# Nanobody substitutions at a Flavobterium histidine kinase surface

The most distinctive residue at this site on a Flavobterium histidine kinase is a helical tryptophan, set among acidic side chains and next to a largely hydrophobic strand. Every structure and binding outcome described here was computed rather than measured.

Target sequence (possibly a single domain): MKTKGDIIIVEDDPDDWEVLLDVFDQVMDEHKYENRVIIFEDSTMVVDYLNECKADPFIIISDINMPFMNGYELQEKIHKDPLLGNKGTPYILMSTDNSTTNFFDNAAKSVQGYFNKPVDIDDYKVLITNLLSYWKKNLLPS

Starting nanobody (VHH): DVQLQESGGGLVQAGGSLRLSCAASGSIDDFTVLGWWRQAPGKEREFVARINILRGIYLADSVKGRFTISIDSAENTLALQMNRLKPEDTAVYYCFAYENRKYWGQGTQVTVSS

The two are predicted to dock like this:
């Protein structure tokens, strides 16, 4: 079964990148989702790639702490972009810090989720399953 | 279904070079991640190199400066150039492709004699 749009993941840490790849491989297979999964190791390239019409984002899931452009800065850049900002694509932040203080101090407008990275791969699968299931059922315009 | 076939493995002396190649049954340009993983006897499979849809390249620290990953779209192949090989590079090397699920090749043996 194929549904709308590409799943965009922004993750520069190679250990976390490989965990996410395993999580998505299992979740996509279990639910028969056919969305492409595009992982960016360099957050600075995301906006240009999306604007070249090479992807139609369904959801963006980004780490916070990244070199050169962190997850808050990336969200702000997407939000202010003339084309991408109007699409209403969900933007989800993933944190290794379990405090919400950093979120409230730094969050740009229109962040749709803020989650701690699960330690256990099974918990990560549950989180990703819930995120994808929710947004696939969401009736908001795209 | 996607099929991946590695070639170019073999026996080489330490300090030597090998070039691995991976042919895909579908268009190699359709994958969002392409790469090489390896597995030594009794060890878990480990990451070596990957190239993403933007042609961004990531290499494991243990192979940086020695290995190069590339795509030849005209020949529809993924390549791994391995230089200055060490005995610890001895492993079965697997071609990897991803779009929404993982695809693995059958593997090719690389043996580096000391």
């Amino acid at each position: 079964m194929k549904t709308k749009g590409d799943i965009i993941i922004v993750e520069d840490d190679p250990d976390d990148w490989e965990v996410l790849l395993d999580v998505f491989d299992q979740v996509m297979d279990e639910h028969k989702y056919e969305n492409r999964v595009i992982i960016f190791e360099d957050s600075t390239m995301v906006v240009d790639y999306l604007n070249e019409c090479k992807a139609d984002p369904f959801i963006i899931i980004s780490d916070i702490n990244m070199p050169f452009m962190n997850g808050y800065e990336l969200q702000e850049k997407i939000h202010k972009d003339p084309l991408l900002g109007n699409k209403g694509t969900p933007y989800i932040l993933m944190s290794t810090d379990n405090s919400t203080t950093n979120f409230f101090d730094n969050a740009a407008k229109s962040v749709q989720g803020y989650f701690n990275k699960p330690v256990d791969i099974d918990d990560y699968k549950v989180l990703i399953t819930n995120l994808l299931s929710y947004w696939k059922k969401n009736l908001l315009p795209s | 279904d996607v099929q991946l076939q590695e070639s170019g493995g073999g026996l080489v002396q330490a300090g030597g070079s090998l070039r691995l190649s991976c042919a895909a049954s579908g268009s190699i340009d359709d994958f969002t991640v392409l790469g090489w993983w390896r597995q030594a006897p009794g060890k878990e499979r480990e990451f070596v190199a990957r190239i993403n849809i933007l042609r961004g390249i990531y290499l494991a620290d243990s192979v940086k400066g020695r290995f190069t990953i590339s795509i030849d779209s005209a020949e529809n192949t993924l390549a791994l150039q391995m230089n200055r090989l060490k005995p610890e590079d001895t492993a079965v090397y697997y071609c990897f492709a991803y779009e929404n699920r993982k695809y693995w090749g059958q593997g090719t043996q690389v043996t580096v004699s000391s």

Numbering runs sequentially along each chain and follows no antibody scheme. In the starting model, the binder's CDR1 and CDR2 met that tryptophan, W17, while CDR3 lay against target L21 and V37. Each variant was made from the working design, meaning the best one up to that point, and compared with it.

## 1. N100D

With N100D in CDR3, binding to the target would probably be compromised. N100 had hydrogen bonded to the backbone of target E34, and the aspartate variant could not be placed with confidence. Aspartate keeps the shape but gives up the amide's hydrogen bond donor and adds a negative charge, plausibly a poor trade beside an acidic residue.

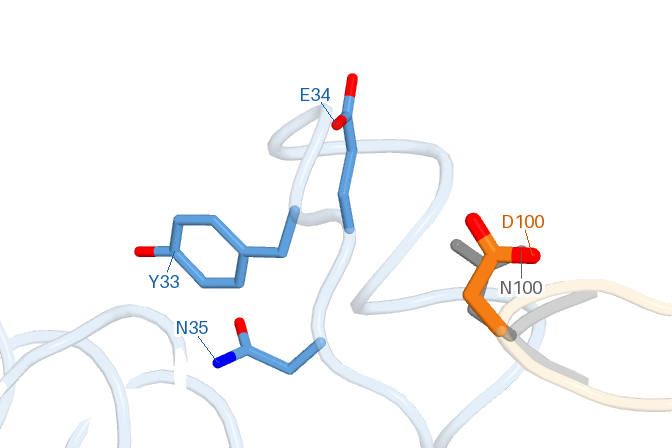
N100D beside target Y33, E34 and N35, with the old side chain in gray, the new one in orange and target residues in blue. Here and below, any dashes link polar atoms that lie close in one sampled model; the text goes by what most predictions agree on, which may be fewer bonds.

## 2. R50I

One would expect the CDR2 variant R50I to bind far more weakly than the working design. R50 had rested against target W17 and formed a salt bridge with E41. No reliable pose emerged with isoleucine, which is shorter and uncharged, so presumably it could not cover both roles.

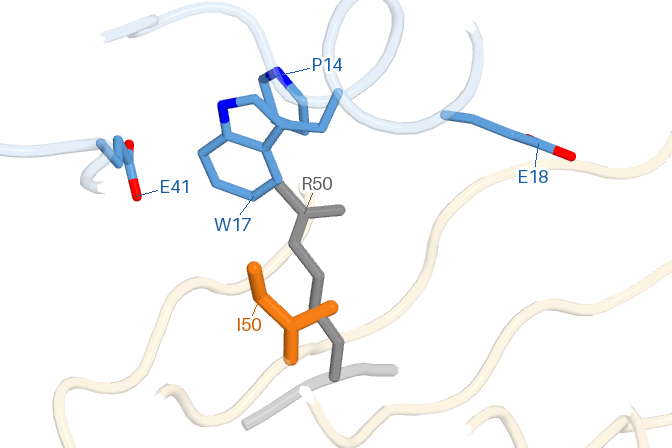
R50I with target P14, W17, E18 and E41.

## 3. Y58K

As for Y58K in CDR2, the prediction was looser binding. Y58 had no consistent target contact in the starting model, and the variant's placement was uncertain, so the contacts did not explain the loss.

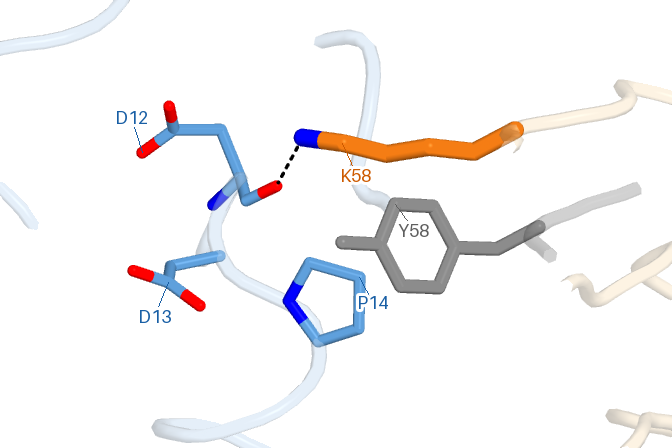
Y58K near target D12, D13 and P14.

## 4. R50E

If R50E were made, binding would probably be severely compromised. Arginine's contacts with target W17 and E41 gave way to a complex with no dependable arrangement. Reversing the charge likely turned attraction to E41 into repulsion, although neutral isoleucine had already suggested that losing arginine was damaging enough.

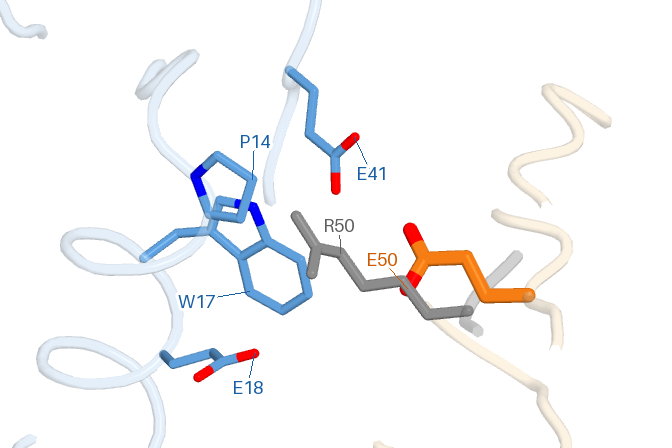
R50E with target P14, W17, E18 and E41.

## 5. T32L

One would expect T32L, in CDR1, to bind much more weakly than the working design. T32 had sat against target R36 and I38 and hydrogen bonded to the backbone of V37. The variant gave no trustworthy pose. Leucine is larger and has no hydroxyl, so crowding against the strand, a lost hydrogen bond, or both could have been responsible.

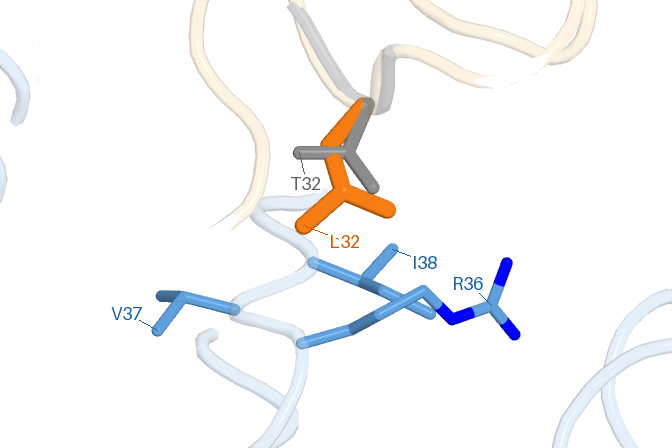
T32L laid onto the earlier design's pose, beside target R36, V37 and I38.

## 6. G56S

For G56S in CDR2, the prediction was tighter binding, and this became the working design. Neither glycine nor serine made a lasting contact with the target, so direct contacts did not account for the gain. Serine allows fewer backbone conformations and may have steadied the loop.

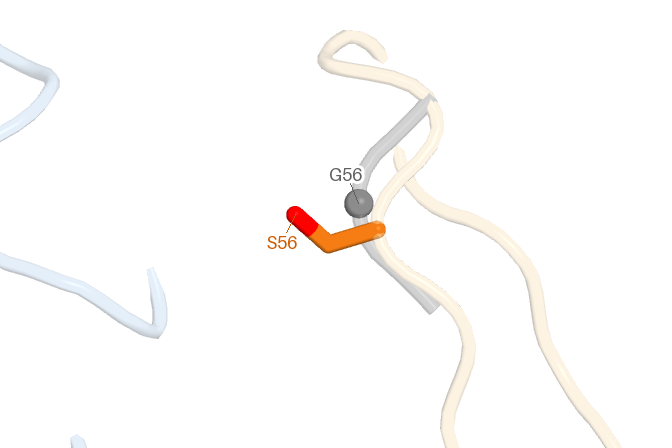
G56S, with no target residue close enough to be drawn.

## 7. R50F

Were R50F made, binding would probably suffer badly. In principle phenylalanine could stack on target W17, where arginine had rested, but it cannot form the salt bridge to E41. No convincing complex was obtained, suggesting that an aromatic ring alone was not enough.

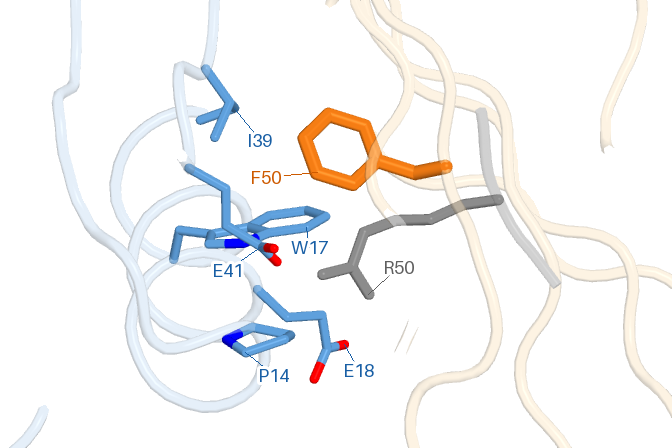
R50F with target P14, W17, E18, I39 and E41.

## 8. I53M

One would expect the CDR2 variant I53M to bind about as tightly as the working design, which kept I53. Methionine retained the contact with target Y49 and also reached I38. Meanwhile, binder Y58 moved from target E41 to P14, and binder N52 lost its hydrogen bond to E41. The longer hydrophobic side chain seemed to fit without a net benefit.

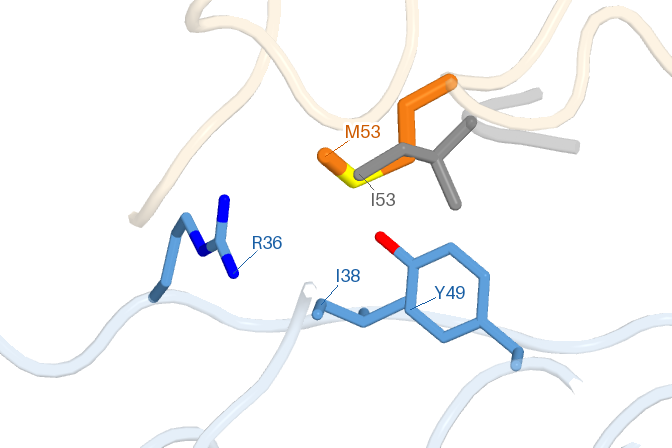
I53M among target R36, I38 and Y49.

## 9. T32I

Regarding T32I, predicted binding was far looser. Threonine had lain along target R36, V37 and I38, hydrogen bonding to the V37 backbone, whereas the variant had no well-defined placement. Isoleucine shares threonine's beta branching, so together with T32L this pointed to the hydroxyl or the small size as the important feature.

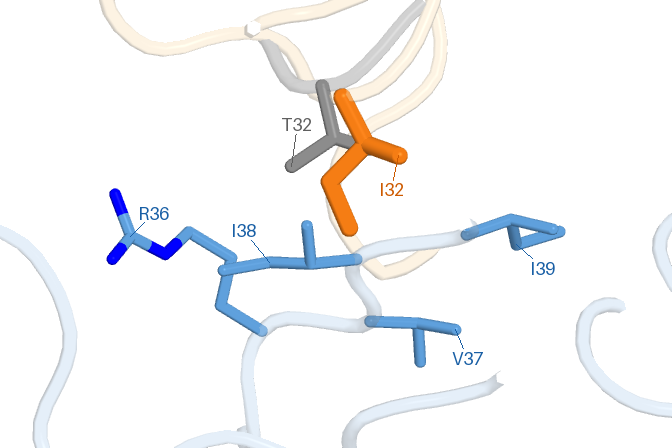
T32I laid onto the earlier design's pose, beside target R36, V37, I38 and I39.

## 10. Y58H

If Y58H were made, binding would probably be essentially untouched, and Y58 stayed. In the working design, tyrosine leaned on target E41. Histidine touched P14 instead, and the hydrogen bond from binder N52 to E41 disappeared. Compared with lysine, this hinted that a ring suits the position, though Y58K was tested before G56S.

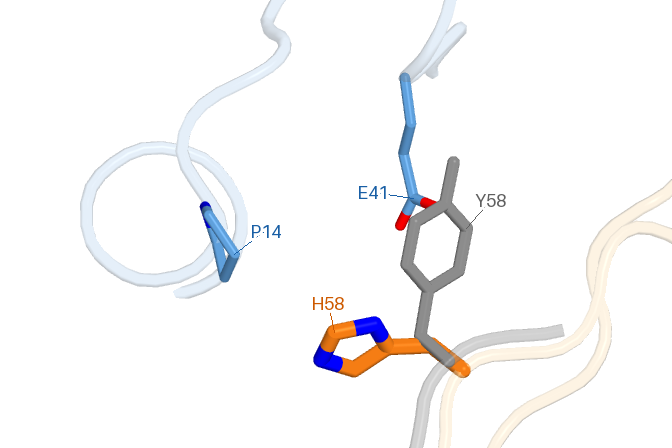
Y58H with target P14 and E41.

## 11. R50A

One would expect R50A to bind far more weakly than the working design. A methyl group offers little to replace arginine's packing on target W17 and nothing to pair with E41, and the pose was again unresolved. Small, branched, aromatic and acidic replacements had all fared very poorly, consistent with a need for arginine's reach and positive charge.

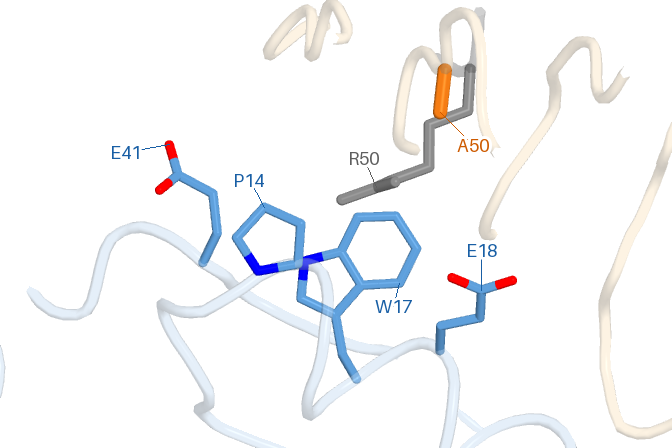
R50A with target P14, W17, E18 and E41.

## 12. L54P

As for L54P in CDR2, modelled binding was much like that of the working design, so it was not carried forward. Proline touched the same target residues as leucine: F40, M45 and Y49. Binder N52 gained packing against target W17, as did binder I53 against I38. Apparently the loop tolerated proline's constraint, and either nonpolar side chain could cover this patch.

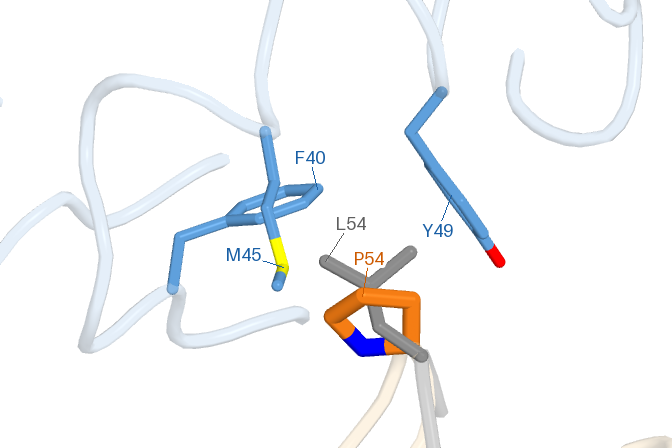
L54P against target F40, M45 and Y49.

## 13. E99I

With E99I in CDR3, binding would probably be improved, and it joined G56S in the working design. Like glutamate, isoleucine lay against target R36 and made a backbone-to-backbone hydrogen bond with V37. Its neighbour N100 gained packing against target M28 and a hydrogen bond to the N35 backbone.

Glutamate had shown no salt bridge to R36, so its charge may have been a liability on this acidic target. Beta-branched isoleucine may also have favored an extended backbone that seated N100 better.

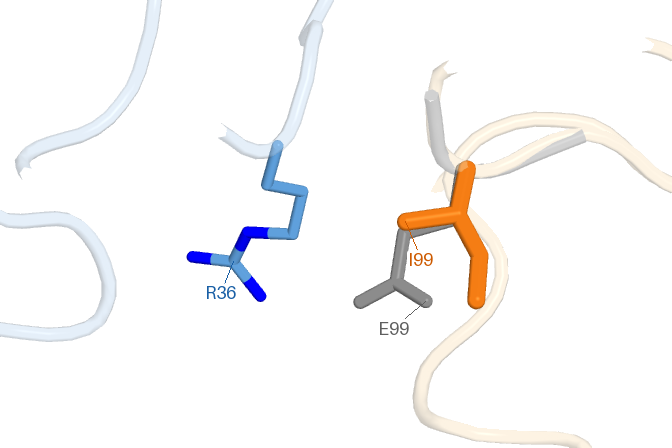
E99I beside target R36.

## 14. Y98F

One would expect the CDR3 variant Y98F to bind more tightly than the working design, and it was kept. The ring contacted target L21 and V37 both before and after. Elsewhere, binder N100 added a hydrogen bond to the backbone of target Y33, while binder N52 lost its bond to E41. The tyrosine hydroxyl had shown no target partner, so removing it may have eased burial of the ring in a hydrophobic spot.

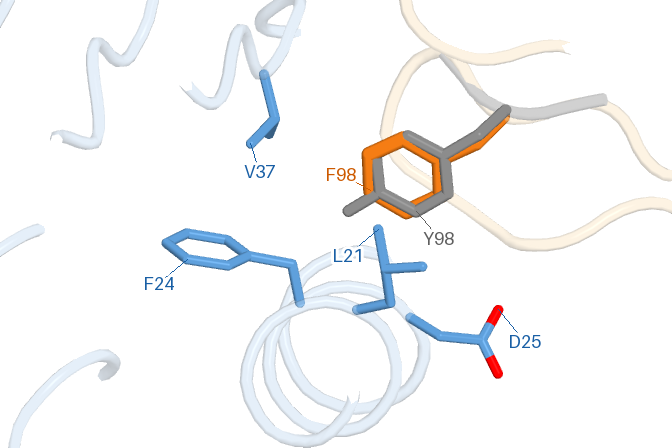
Y98F among target L21, F24, D25 and V37.

## 15. N100R

For N100R, the prediction was binding on a par with the working design, which retained N100. Asparagine had touched target M28 and V37 and hydrogen bonded to the backbones of Y33, E34 and N35. Arginine kept the M28 contact and the E34 and N35 bonds, gave up V37 and Y33, and added packing against E34. Both side chains can donate hydrogen bonds, which may be why arginine was tolerated where aspartate was not.

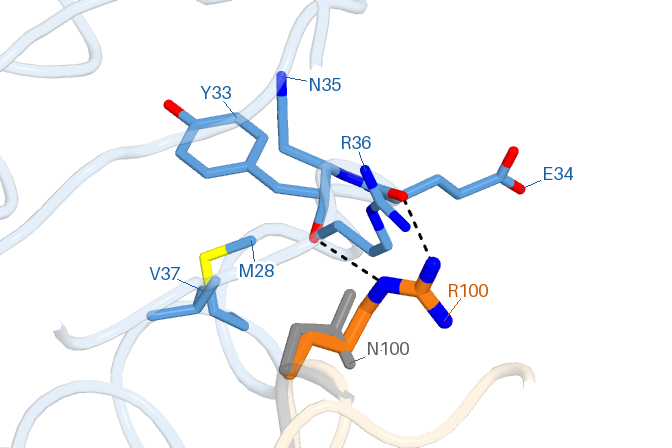
N100R with target M28 and the stretch from Y33 to V37.

## The final design and what the target wants

The best design overall was G56S+Y98F+E99I. It was predicted to bind far better than the starting nanobody, and its interface was modelled with confidence.

Final sequence: DVQLQESGGGLVQAGGSLRLSCAASGSIDDFTVLGWWRQAPGKEREFVARINILRSIYLADSVKGRFTISIDSAENTLALQMNRLKPEDTAVYYCFAFINRKYWGQGTQVTVSS

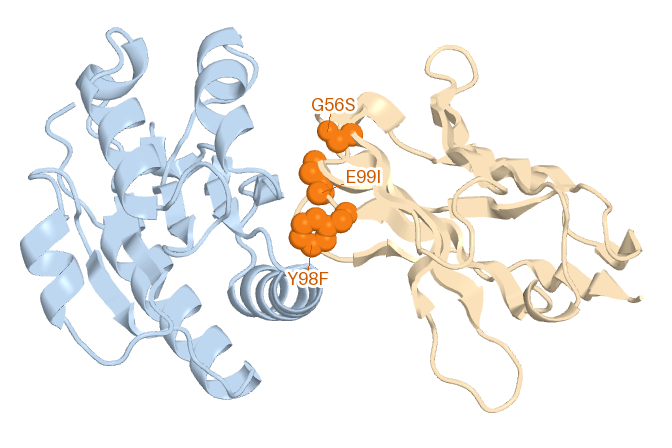
The whole final complex, with the target in pale blue, the binder in pale orange and the side chains changed by G56S+Y98F+E99I as orange spheres.

The predictions most strongly favored keeping binder R50, a long cation spanning target W17 and E41, and binder T32, a small hydroxyl-bearing residue against the strand at V37. In CDR3 they favored phenylalanine at 98 against target L21 and V37, isoleucine at 99 alongside R36, and a hydrogen bond donor at 100 facing the target's loop backbone. Binder R101 and K102 formed salt bridges with target D29 and D22 respectively, but neither was varied, so their importance remained untested.

Apart from R50, CDR2 was more forgiving in the models. Serine was preferred to glycine at 56, while methionine at 53, proline at 54 and histidine at 58 were each tolerated. The hydrogen bond from binder N52 to target E41 appeared dispensable. The predictions argued against replacing R50, putting a larger hydrophobic residue at 32, using lysine at 58, or having an acidic side chain at 99 or 100.